Side-chain swaps in an antibody against a bacterial HEAT repeat protein

A site that mixes oily side chains with charged ones poses a chemical problem: a binder must cover the nonpolar surface without stranding charges or backbone groups away from water. The target here, a bacterial HEAT repeat domain-containing protein, presented such a mixture across its helices and loops. All structures and binding outcomes were predicted from modelled complexes, and none was measured.

Target sequence: MEFKEELKSKSPPRIKKAAQKIAKSKFGGYEQLLLDALKCLVERPNSWQAQSEVIRTLGFVGSSLSLEYLRELESKSHDATVLYKDIGFAICMINDVSNDSFSYILSILDTENDLLLSGACAAILTSGRVPDEKTINMLLSSVIKRDSDEGKVITPRCYIAAACYNWPQALTKGFLLACTESKWGGLIEIAESSLAGKKTKYVLV

Starting antibody variable domains: VH: EVQLVESGGGLVKPGGSLRLSCAASGYTFGKHSIHWVRQAPGKGLEWIGYIHPKTGGTHYNEKFKTRFTISVDKAKNSAYLQMNSLRAEDTAVYYCTRDNGRLYYLDYWGQGTLVTVSS VL: DIQMTQSPSSLSASVGDRVTITCRASEDIFNLLAWYQQKPGKVPKLLIYDTDTLQTGVPSRFSGTGSGTDYTLTISSLQPEDVATYFCQQYYDVPLTFGQGTKLEIK

Structure prediction before any mutation:
């Protein structure tokens, strides 16, 4: 029940476990401790899984204070480049989901960093949000033009395919049918679930 | 206990065909993809392709796509590798393996079955 | 296709030595890397997935590190039973690809 000691422990496994529990129950009052722990983890080799969990947790419990630091991390190079997905997720959760906005995800539609965009799409999936028709068309257009995603397991395409389960089928059906032709069986499963109007049980990366 | 048991290997002449079987047990068959991997004597590992038992979706290494076909029988919890137009370089131990159900790392391997292609 | 290149192709070491095997991918694989051990006459066995997560039952002397294109398997204190060929494998993209293998022997 007390996470202060764990977050101060400087132990990546203990910090990771504490962050997971905070995220699951959305316990308040730990934002600064999570930020302090994250700043410590960033300097440590072999801590990327703990960094990932703390960043994701800040997406659920963070505020403008967390957003400021996450934007700093967004602009930096990371050895574990997969962390950009968690950064995009957390920024989108705080900036867009909490404020009923799409301004962040739309600002990064042309990014060369597919992981940032994938993370932002995961925030839409997690929140169950339904964009307006103009936003849907912009999101789908961005994803479709990234045709090199065929068979890759971390792409904006797979996260949008998962997120659009409750979007108007007239707008998404063509996109989802194309996803059922994927070289990756996970995307086929995701797309079939969304075509059925159901949130996928497939656990994305 | 998860088990994968290959069978159907043996000696076949060049140009011949052979069908390998993989019997799976100890887990929910439809929740994991089955992969075929081969290993020529004294050589490394080569991925052939996979089938998702739930969806029937298959993908192949392009090297094998025209000659090899992967299929599944859900009722028997079994996967198959049909190999046609066999060549001497297809001589190898053939493994069936499964992934973890989400990503394509291979957590359980069968014992392998030897295929020898020789005149 | 993503090419996986292991180094060295073979090595000999003494019991108790620290052993390092490297694997380089031709492009970023986002830590989606597994290591396999194949003892002589045996089938491959999963050791590590997601770069650094040990499979259940794998001794703690095995560890993995890396990011981007460069990955490393380490055995902290070599034991006689670790004589094997070790393979890396990426699972970021289809087709799945393996390194060519590293044969480890005891001096």
């Amino acid at each position: 029940m007390e996470f202060k000691e764990e977050l101060k422990s400087k132990s990546p496994p203990r910090i990771k476990k504490a962050a997971q529990k905070i995220a699951k129950s959305k316990f308040g009052g730990y934002e600064q401790l999570l930020l302090d722990a994250l700043k410590c983890l960033v300097e440590r080799p072999n801590s990327w899984q703990a960094q990932s969990e703390v960043i994701r947790t800040l997406g659920f419990v963070g505020s403008s204070l967390s957003l400021e630091y996450l934007r700093e991390l967004e602009s930096k190079s990371h050895d574990a480049t997969v962390l950009y997905k968690d950064i995009g997720f957390a920024i989108c959760m705080i900036n867009d989901v909490s404020n009923d906005s799409f301004s962040y995800i739309l600002s990064i539609l042309d990014t060369e960093n597919d992981l940032l965009l994938s993370g932002a799409c995961a925030a839409i999936l997690t929140s169950g949000r339904v964009p307006d028709e103009k936003t849907i068309n912009m999101l789908l257009s961005s994803v479709i033009k990234r045709d090199s995603d065929e068979g890759k397991v971390i792409t904006p395409r797979c996260y949008i395919a998962a997120a659009c389960y409750n979007w108007p089928q007239a707008l998404t059906k063509g996109f989802l049918l194309a996803c059922t032709e994927s070289k990756w069986g996970g995307l086929i499963e995701i797309a079939e679930s969304s075509l059925a109007g159901k949130k996928t049980k497939y656990v994305l990366v | 206990e998860v088990q994968l048991v290959e069978s159907g290997g043996g000696l076949v002449k060049p140009g011949g065909s052979l069908r390998l079987s993989c019997a799976a047990s100890g887990y929910t068959f439809g929740k994991h993809s089955i992969h075929w991997v081969r290993q020529a004597p004294g050589k490394g590992l080569e991925w052939i392709g996979y089938i998702h038992p739930k969806t029937g979706g298959t993908h192949y290494n392009e090297k094998f796509k025209t000659r090899f076909t992967i299929s599944v029988d859900k009722a028997k919890n079994s996967a198959y590798l049909q190999m046609n137009s066999l060549r001497a370089e297809d001589t190898a131990v053939y493994y069936c393996t499964r992934d973890n159900g989400r990503l394509y790392y291979l957590d359980y391997w069968g014992q392998g079955t030897l295929v020898t292609v020789s005149s | 296709d993503i090419q996986m290149t292991q180094s060295p192709s073979s090595l000999s070491a003494s019991v108790g030595d620290r052993v390092t095997i490297t694997c380089r991918a031709s492009e970023d694989i986002f830590n989606l890397l597994a290591w396999y051990q194949q003892k002589p006459g045996k089938v491959p066995k999963l050791l590590i997935y997601d770069t650094d997560t040990l499979q259940t039952g794998v001794p703690s002397r095995f560890s993995g590190t890396g990011s981007g294109t460069d990955y490393t398997l380490t055995i902290s204190s070599l034991q006689p039973e670790d004589v094997a060929t070790y393979f890396c494998q990426q699972y970021y993209d289809v087709p799945l690809t393996f390194g060519q293998g590293t044969k480890l022997e005891i001096k």

Residues are numbered sequentially along each chain, without an antibody numbering scheme. Each step was built on and compared with the parent sequence, meaning the best design up to that point.

In the first step, heavy-chain Arg102→Phe, the modelled interface deteriorated. In CDR-H3, the arginine had rested against target Tyr202 and Val203, with its backbone hydrogen-bonded to Tyr202. Phenylalanine settled among target Ile154, Trp184, Gly186, Ile190, Tyr202 and Leu204, and its backbone bonded to Trp184. This largely nonpolar pocket seemed to suit a ring, but heavy-chain Tyr50 and His59 each lost a hydrogen bond to the target backbone, which may have outweighed the gain. The parent sequence was retained.

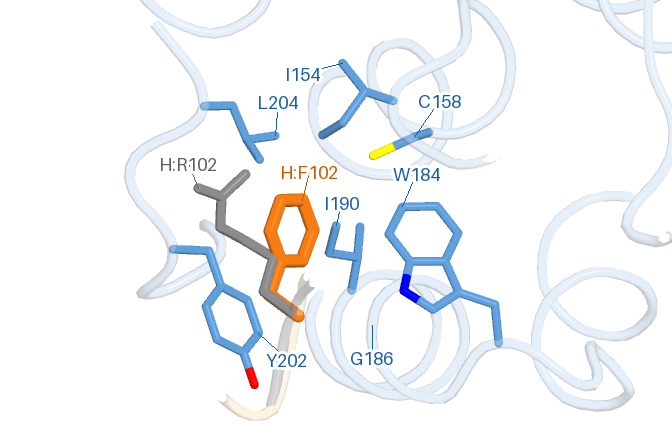
Heavy-chain Arg102→Phe among target Ile154, Trp184, Ile190, Tyr202 and Leu204, with the old side chain grey, the new one orange and target residues blue. Here and below, any dashes link polar atoms that lie close in one sampled model; the description keeps to bonds found in a majority of the models.

With heavy-chain His52→Tyr, the modelled interface deteriorated sharply. The histidine, in CDR-H2, had hydrogen-bonded to Glu189 on a target helix. The variant could not be placed reliably, so whether the longer ring was crowded there remained unknown. The swap was dropped.

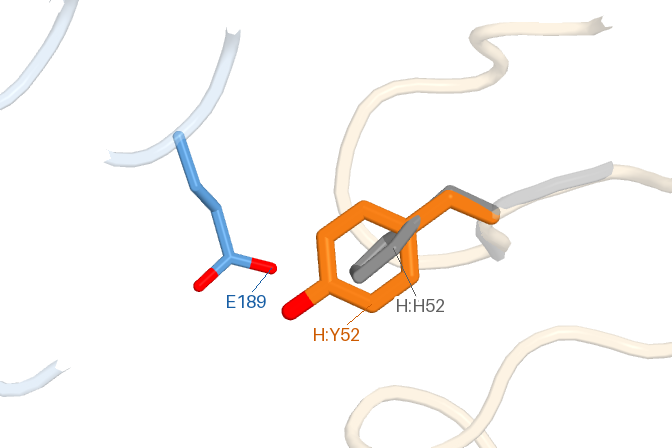
Heavy-chain His52→Tyr, laid onto the parent's pose, beside target Glu189.

The next step combined heavy-chain Arg102→Phe/light-chain Leu32→Ile, and the modelled interface improved. Phenylalanine occupied the same pocket as before, and the same hydrogen bonds were lost. In CDR-L1, isoleucine touched target Val153 and Ile154, just as leucine had. Heavy-chain Thr55 also came to rest on target Ile188, while heavy-chain Lys31 approached the like-charged target Lys201.

Comparison with the first step showed that isoleucine made the difference when phenylalanine was present, although it was never tried alone. Its unchanged partners did not explain why; branching nearer the backbone may have given a better fit. Both swaps entered the parent sequence.

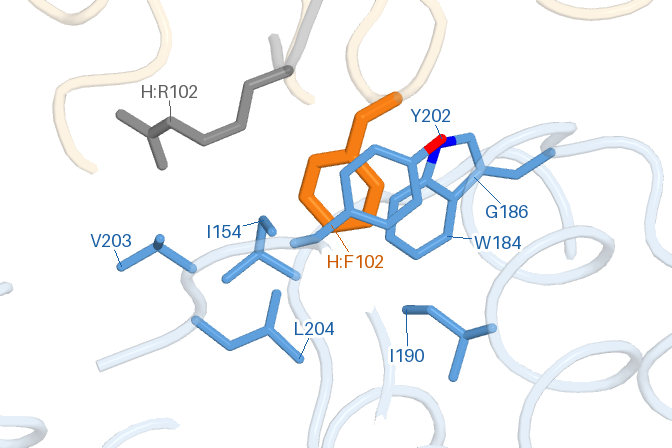
Heavy-chain Arg102→Phe with target Ile154, Trp184, Ile190, Tyr202, Val203 and Leu204.

Light-chain Asp52→Lys made the modelled interface deteriorate severely. This CDR-L2 aspartate had hydrogen-bonded to target Gln49 in the starting design but now only grazed it. The variant had no dependable binding position. Reversing the charge may have been unfavourable, but so faint a contact did not account for so large a loss. Aspartate stayed.

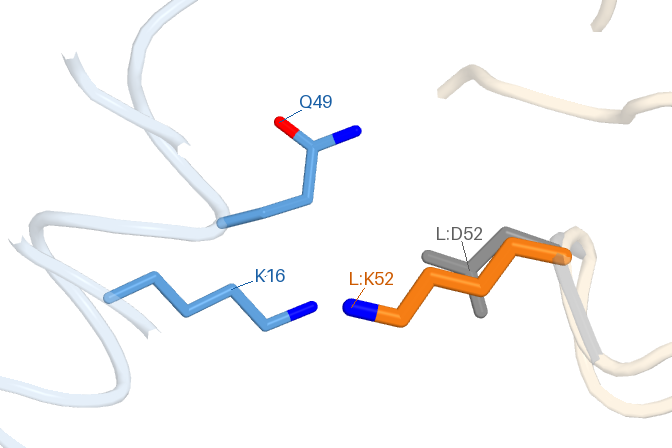
Light-chain Asp52→Lys, laid onto the parent's pose, near target Lys16 and Gln49.

After heavy-chain Tyr50→Ile/Phe102→Tyr, the modelled interface deteriorated greatly, and the antibody shifted on the target. Tyr50 in CDR-H2 had hydrogen-bonded to the backbone of target Lys183, whereas isoleucine, which has no hydroxyl, found no lasting contact. Tyrosine at 102 kept target Gly186, Tyr202 and Leu204 but lost Ile154, Trp184 and Ile190. An added hydroxyl may have suited the oily pocket poorly, though either swap could have caused the loss. Neither was kept.

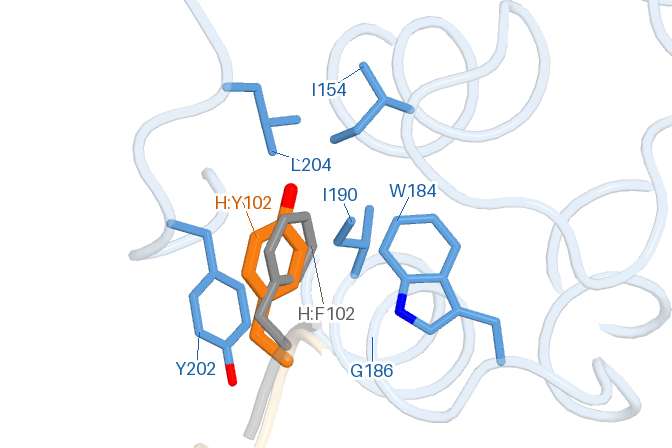
Heavy-chain Phe102→Tyr with target Ile154, Trp184, Gly186, Ile190, Tyr202 and Leu204.

Heavy-chain Phe102→Ala/light-chain Tyr91→Trp also brought a large deterioration of the modelled interface, leaving no trustworthy pose. Alanine removed the ring that had filled the pocket, while tryptophan added bulk in CDR-L3, where tyrosine had only brushed target Val153. A cavity, crowding or both could have been responsible. The pair was discarded.

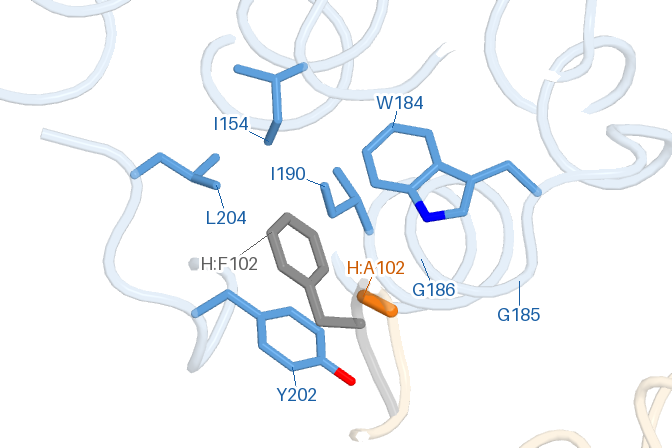
Heavy-chain Phe102→Ala, laid onto the parent's pose, with target Ile154, Trp184, Ile190, Tyr202 and Leu204.

When the step was heavy-chain Leu103→Arg, the modelled interface deteriorated markedly. This CDR-H3 leucine had lain against target Val153 and Ile154, the loop residues also covered by light-chain Ile32. No reliable complex emerged with arginine, plausibly because these hydrocarbon side chains offered nothing to compensate a charge taken out of water. Leucine remained.

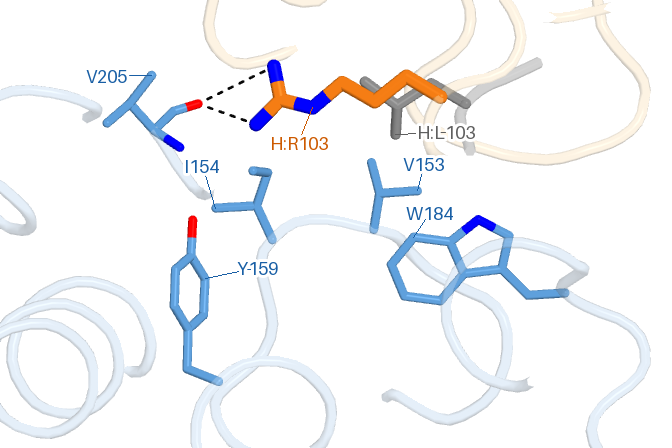
Heavy-chain Leu103→Arg near target Val153, Ile154, Tyr159, Trp184 and Val205.

With heavy-chain Lys54→Gln/Gly101→Ser, the modelled interface deteriorated steeply and the pose became uncertain. Lys54 in CDR-H2 had formed a salt bridge with target Glu192, which neutral glutamine could not reproduce. Gly101 in CDR-H3 had hydrogen-bonded through its backbone to target Tyr202, perhaps in a conformation less accessible to serine. The two effects could not be separated, and both swaps were rejected.

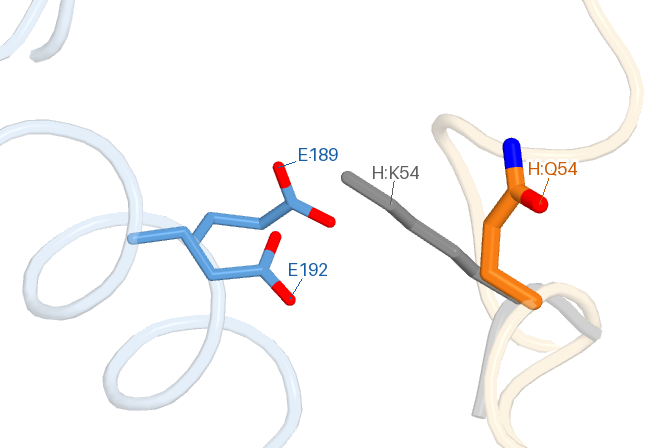
Heavy-chain Lys54→Gln, laid onto the parent's pose, beside target Glu189 and Glu192.

The step heavy-chain Phe102→Ser/Leu103→Val led the modelled interface to deteriorate substantially. Serine made hydrogen bonds with target Tyr202 and Val203 but gave up the ring's packing, and the shorter valine held target Val153 without reaching Ile154. The salt bridge from heavy-chain Lys54 also vanished. New hydrogen bonds, here and elsewhere, apparently could not repay these combined losses, so the parent sequence stood.

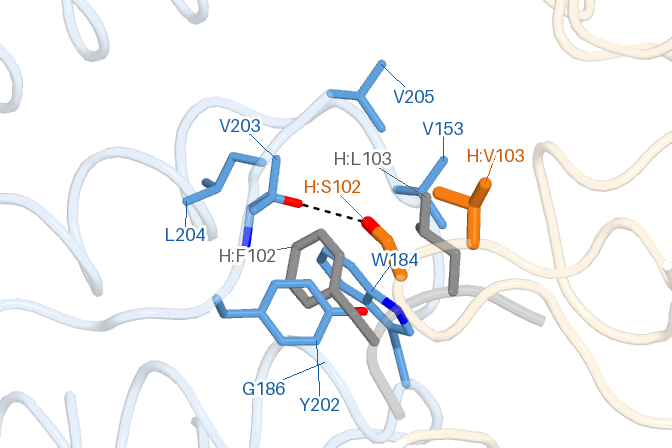
Heavy-chain Phe102→Ser/Leu103→Val with target Val153, Trp184, Tyr202, Val203 and Leu204.

Light-chain Ile32→Met was followed by a severe deterioration of the modelled interface. Isoleucine had covered target Val153 and Ile154, but the methionine variant found no convincing position. Leucine, isoleucine and methionine are all nonpolar, so their differing results suggested that shape mattered, with a long, flexible chain fitting poorly. Isoleucine was kept.

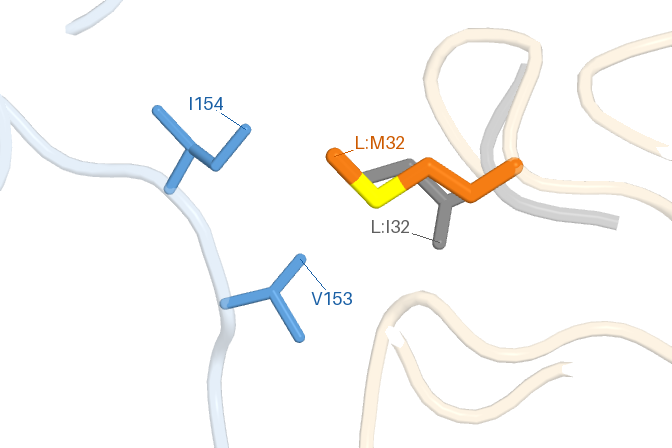
Light-chain Ile32→Met beside target Val153 and Ile154.

On making heavy-chain Tyr104→Leu/light-chain Tyr92→Ala, the modelled interface deteriorated drastically. Tyr104 in CDR-H3 had leaned on target Val153 and Trp184. Tyr92 in CDR-L3 had lain along target Lys152 and shared a backbone hydrogen bond with Val153. Removing both rings left no credible pose, without revealing which mattered more. Both tyrosines stayed.

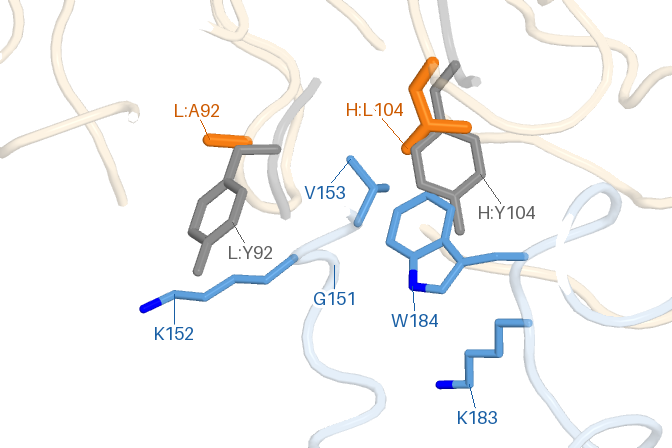
Heavy-chain Tyr104→Leu/light-chain Tyr92→Ala with target Lys152, Val153, Lys183 and Trp184.

With light-chain Tyr92→Leu alone, the modelled interface again deteriorated sharply, and the complex could not be placed with confidence. Leucine could in principle make the same backbone bond, which pointed to the side chain. A flat ring against the hydrocarbon stem of target Lys152 may have held that bond in position. The swap was not retained.

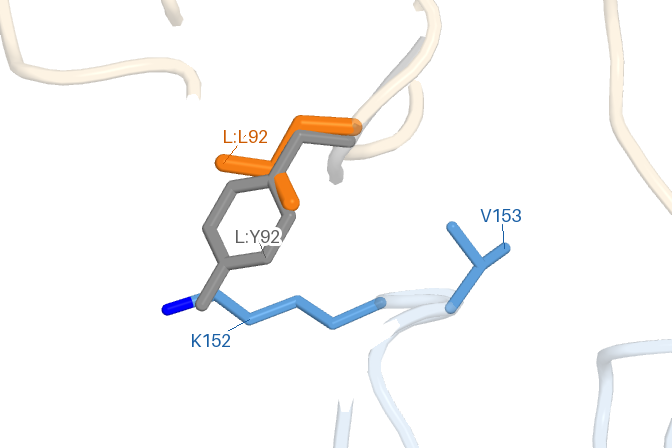
Light-chain Tyr92→Leu beside target Lys152 and Val153.

Heavy-chain His52→Tyr was then tried on the current parent sequence, and the modelled interface improved. Histidine here had only rested on target Gly185, without its original bond to Glu189. Tyrosine covered Gly185 and Ile188 and hydrogen-bonded to Glu189, serving both the nonpolar and acidic parts of that helix. The same swap had fared far worse before heavy-chain Phe102 and light-chain Ile32 arrived; together they may have reseated the antibody enough to accommodate it. Tyr52 was carried forward.

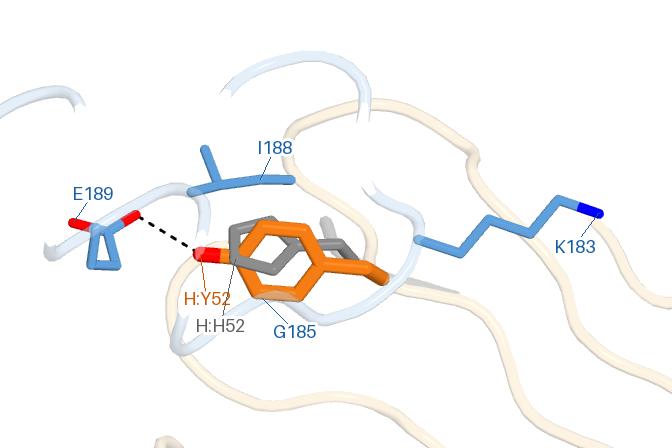
Heavy-chain His52→Tyr with target Lys183, Gly185, Ile188 and Glu189.

Under heavy-chain Thr55→Glu, the modelled interface deteriorated greatly. Threonine in CDR-H2 had only skimmed target Ile188. Glutamate packed against it but brought a negative charge close to target Glu192, and light-chain Ser67 lost contact with target Trp48. Repulsion probably outweighed the extra packing. The parent sequence kept its threonine.

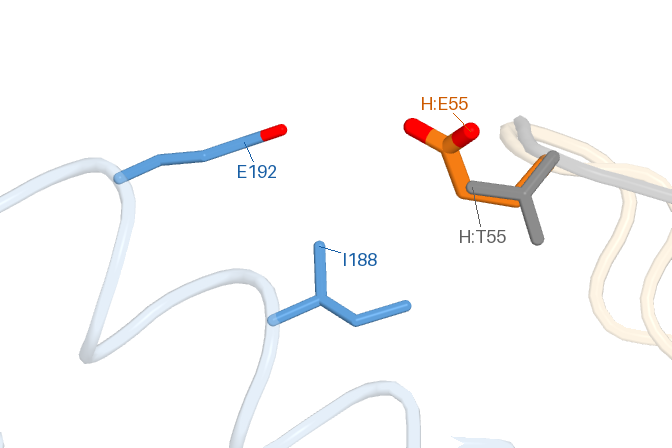
Heavy-chain Thr55→Glu near target Ile188 and Glu192.

With light-chain Asp93→Ile, the modelled interface improved. The CDR-L3 aspartate had touched target Lys152 but also sat near the like-charged target Asp149. Isoleucine kept the Lys152 contact and added packing on Gly151. Relief of repulsion and better coverage of the loop probably both helped, and the swap was adopted.

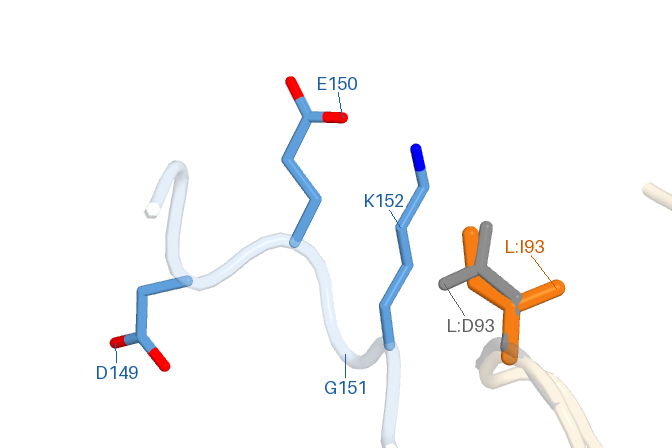
Light-chain Asp93→Ile with target Asp149, Glu150, Gly151 and Lys152.

The best design overall carried heavy-chain His52→Tyr/Arg102→Phe and light-chain Leu32→Ile/Asp93→Ile. Its modelled interface was confidently placed and greatly improved over the start, although heavy-chain Lys31 remained near target Lys201.

Final sequence: VH: EVQLVESGGGLVKPGGSLRLSCAASGYTFGKHSIHWVRQAPGKGLEWIGYIYPKTGGTHYNEKFKTRFTISVDKAKNSAYLQMNSLRAEDTAVYYCTRDNGFLYYLDYWGQGTLVTVSS VL: DIQMTQSPSSLSASVGDRVTITCRASEDIFNILAWYQQKPGKVPKLLIYDTDTLQTGVPSRFSGTGSGTDYTLTISSLQPEDVATYFCQQYYIVPLTFGQGTKLEIK

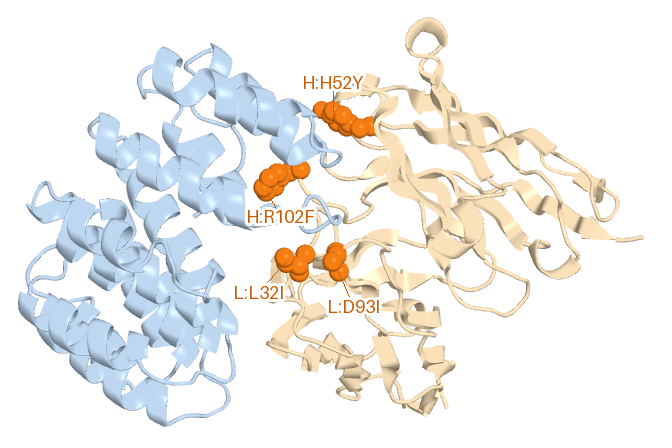
The final complex, with the target pale blue, the antibody pale orange and side chains that differ from the start as orange spheres.

The predictions favoured a binder with a nonpolar, closely shaped centre. The target pocket lined by Ile154, Trp184, Ile190, Tyr202 and Leu204 suited phenylalanine at heavy-chain 102, provided light-chain 32 was isoleucine. That isoleucine, heavy-chain Leu103 and heavy-chain Tyr104 covered the target's Val153–Ile154 loop segment. Next to it, target Gly151 and Lys152 were best served by tyrosine at light-chain 92 and nonpolar isoleucine at 93.

Along the target's acidic helix, the models favoured tyrosine at heavy-chain 52 once the central swaps were in place. The best design also retained heavy-chain Lys54 opposite target Glu189 and Glu192, and the hydrogen bonds from heavy-chain Tyr50 and Gly101, though none of these residues was tested alone. The predictions argued against acids near target Asp149 or Glu192, arginine at heavy-chain 103, lysine at light-chain 52, methionine at light-chain 32, and combinations that stripped out the central rings.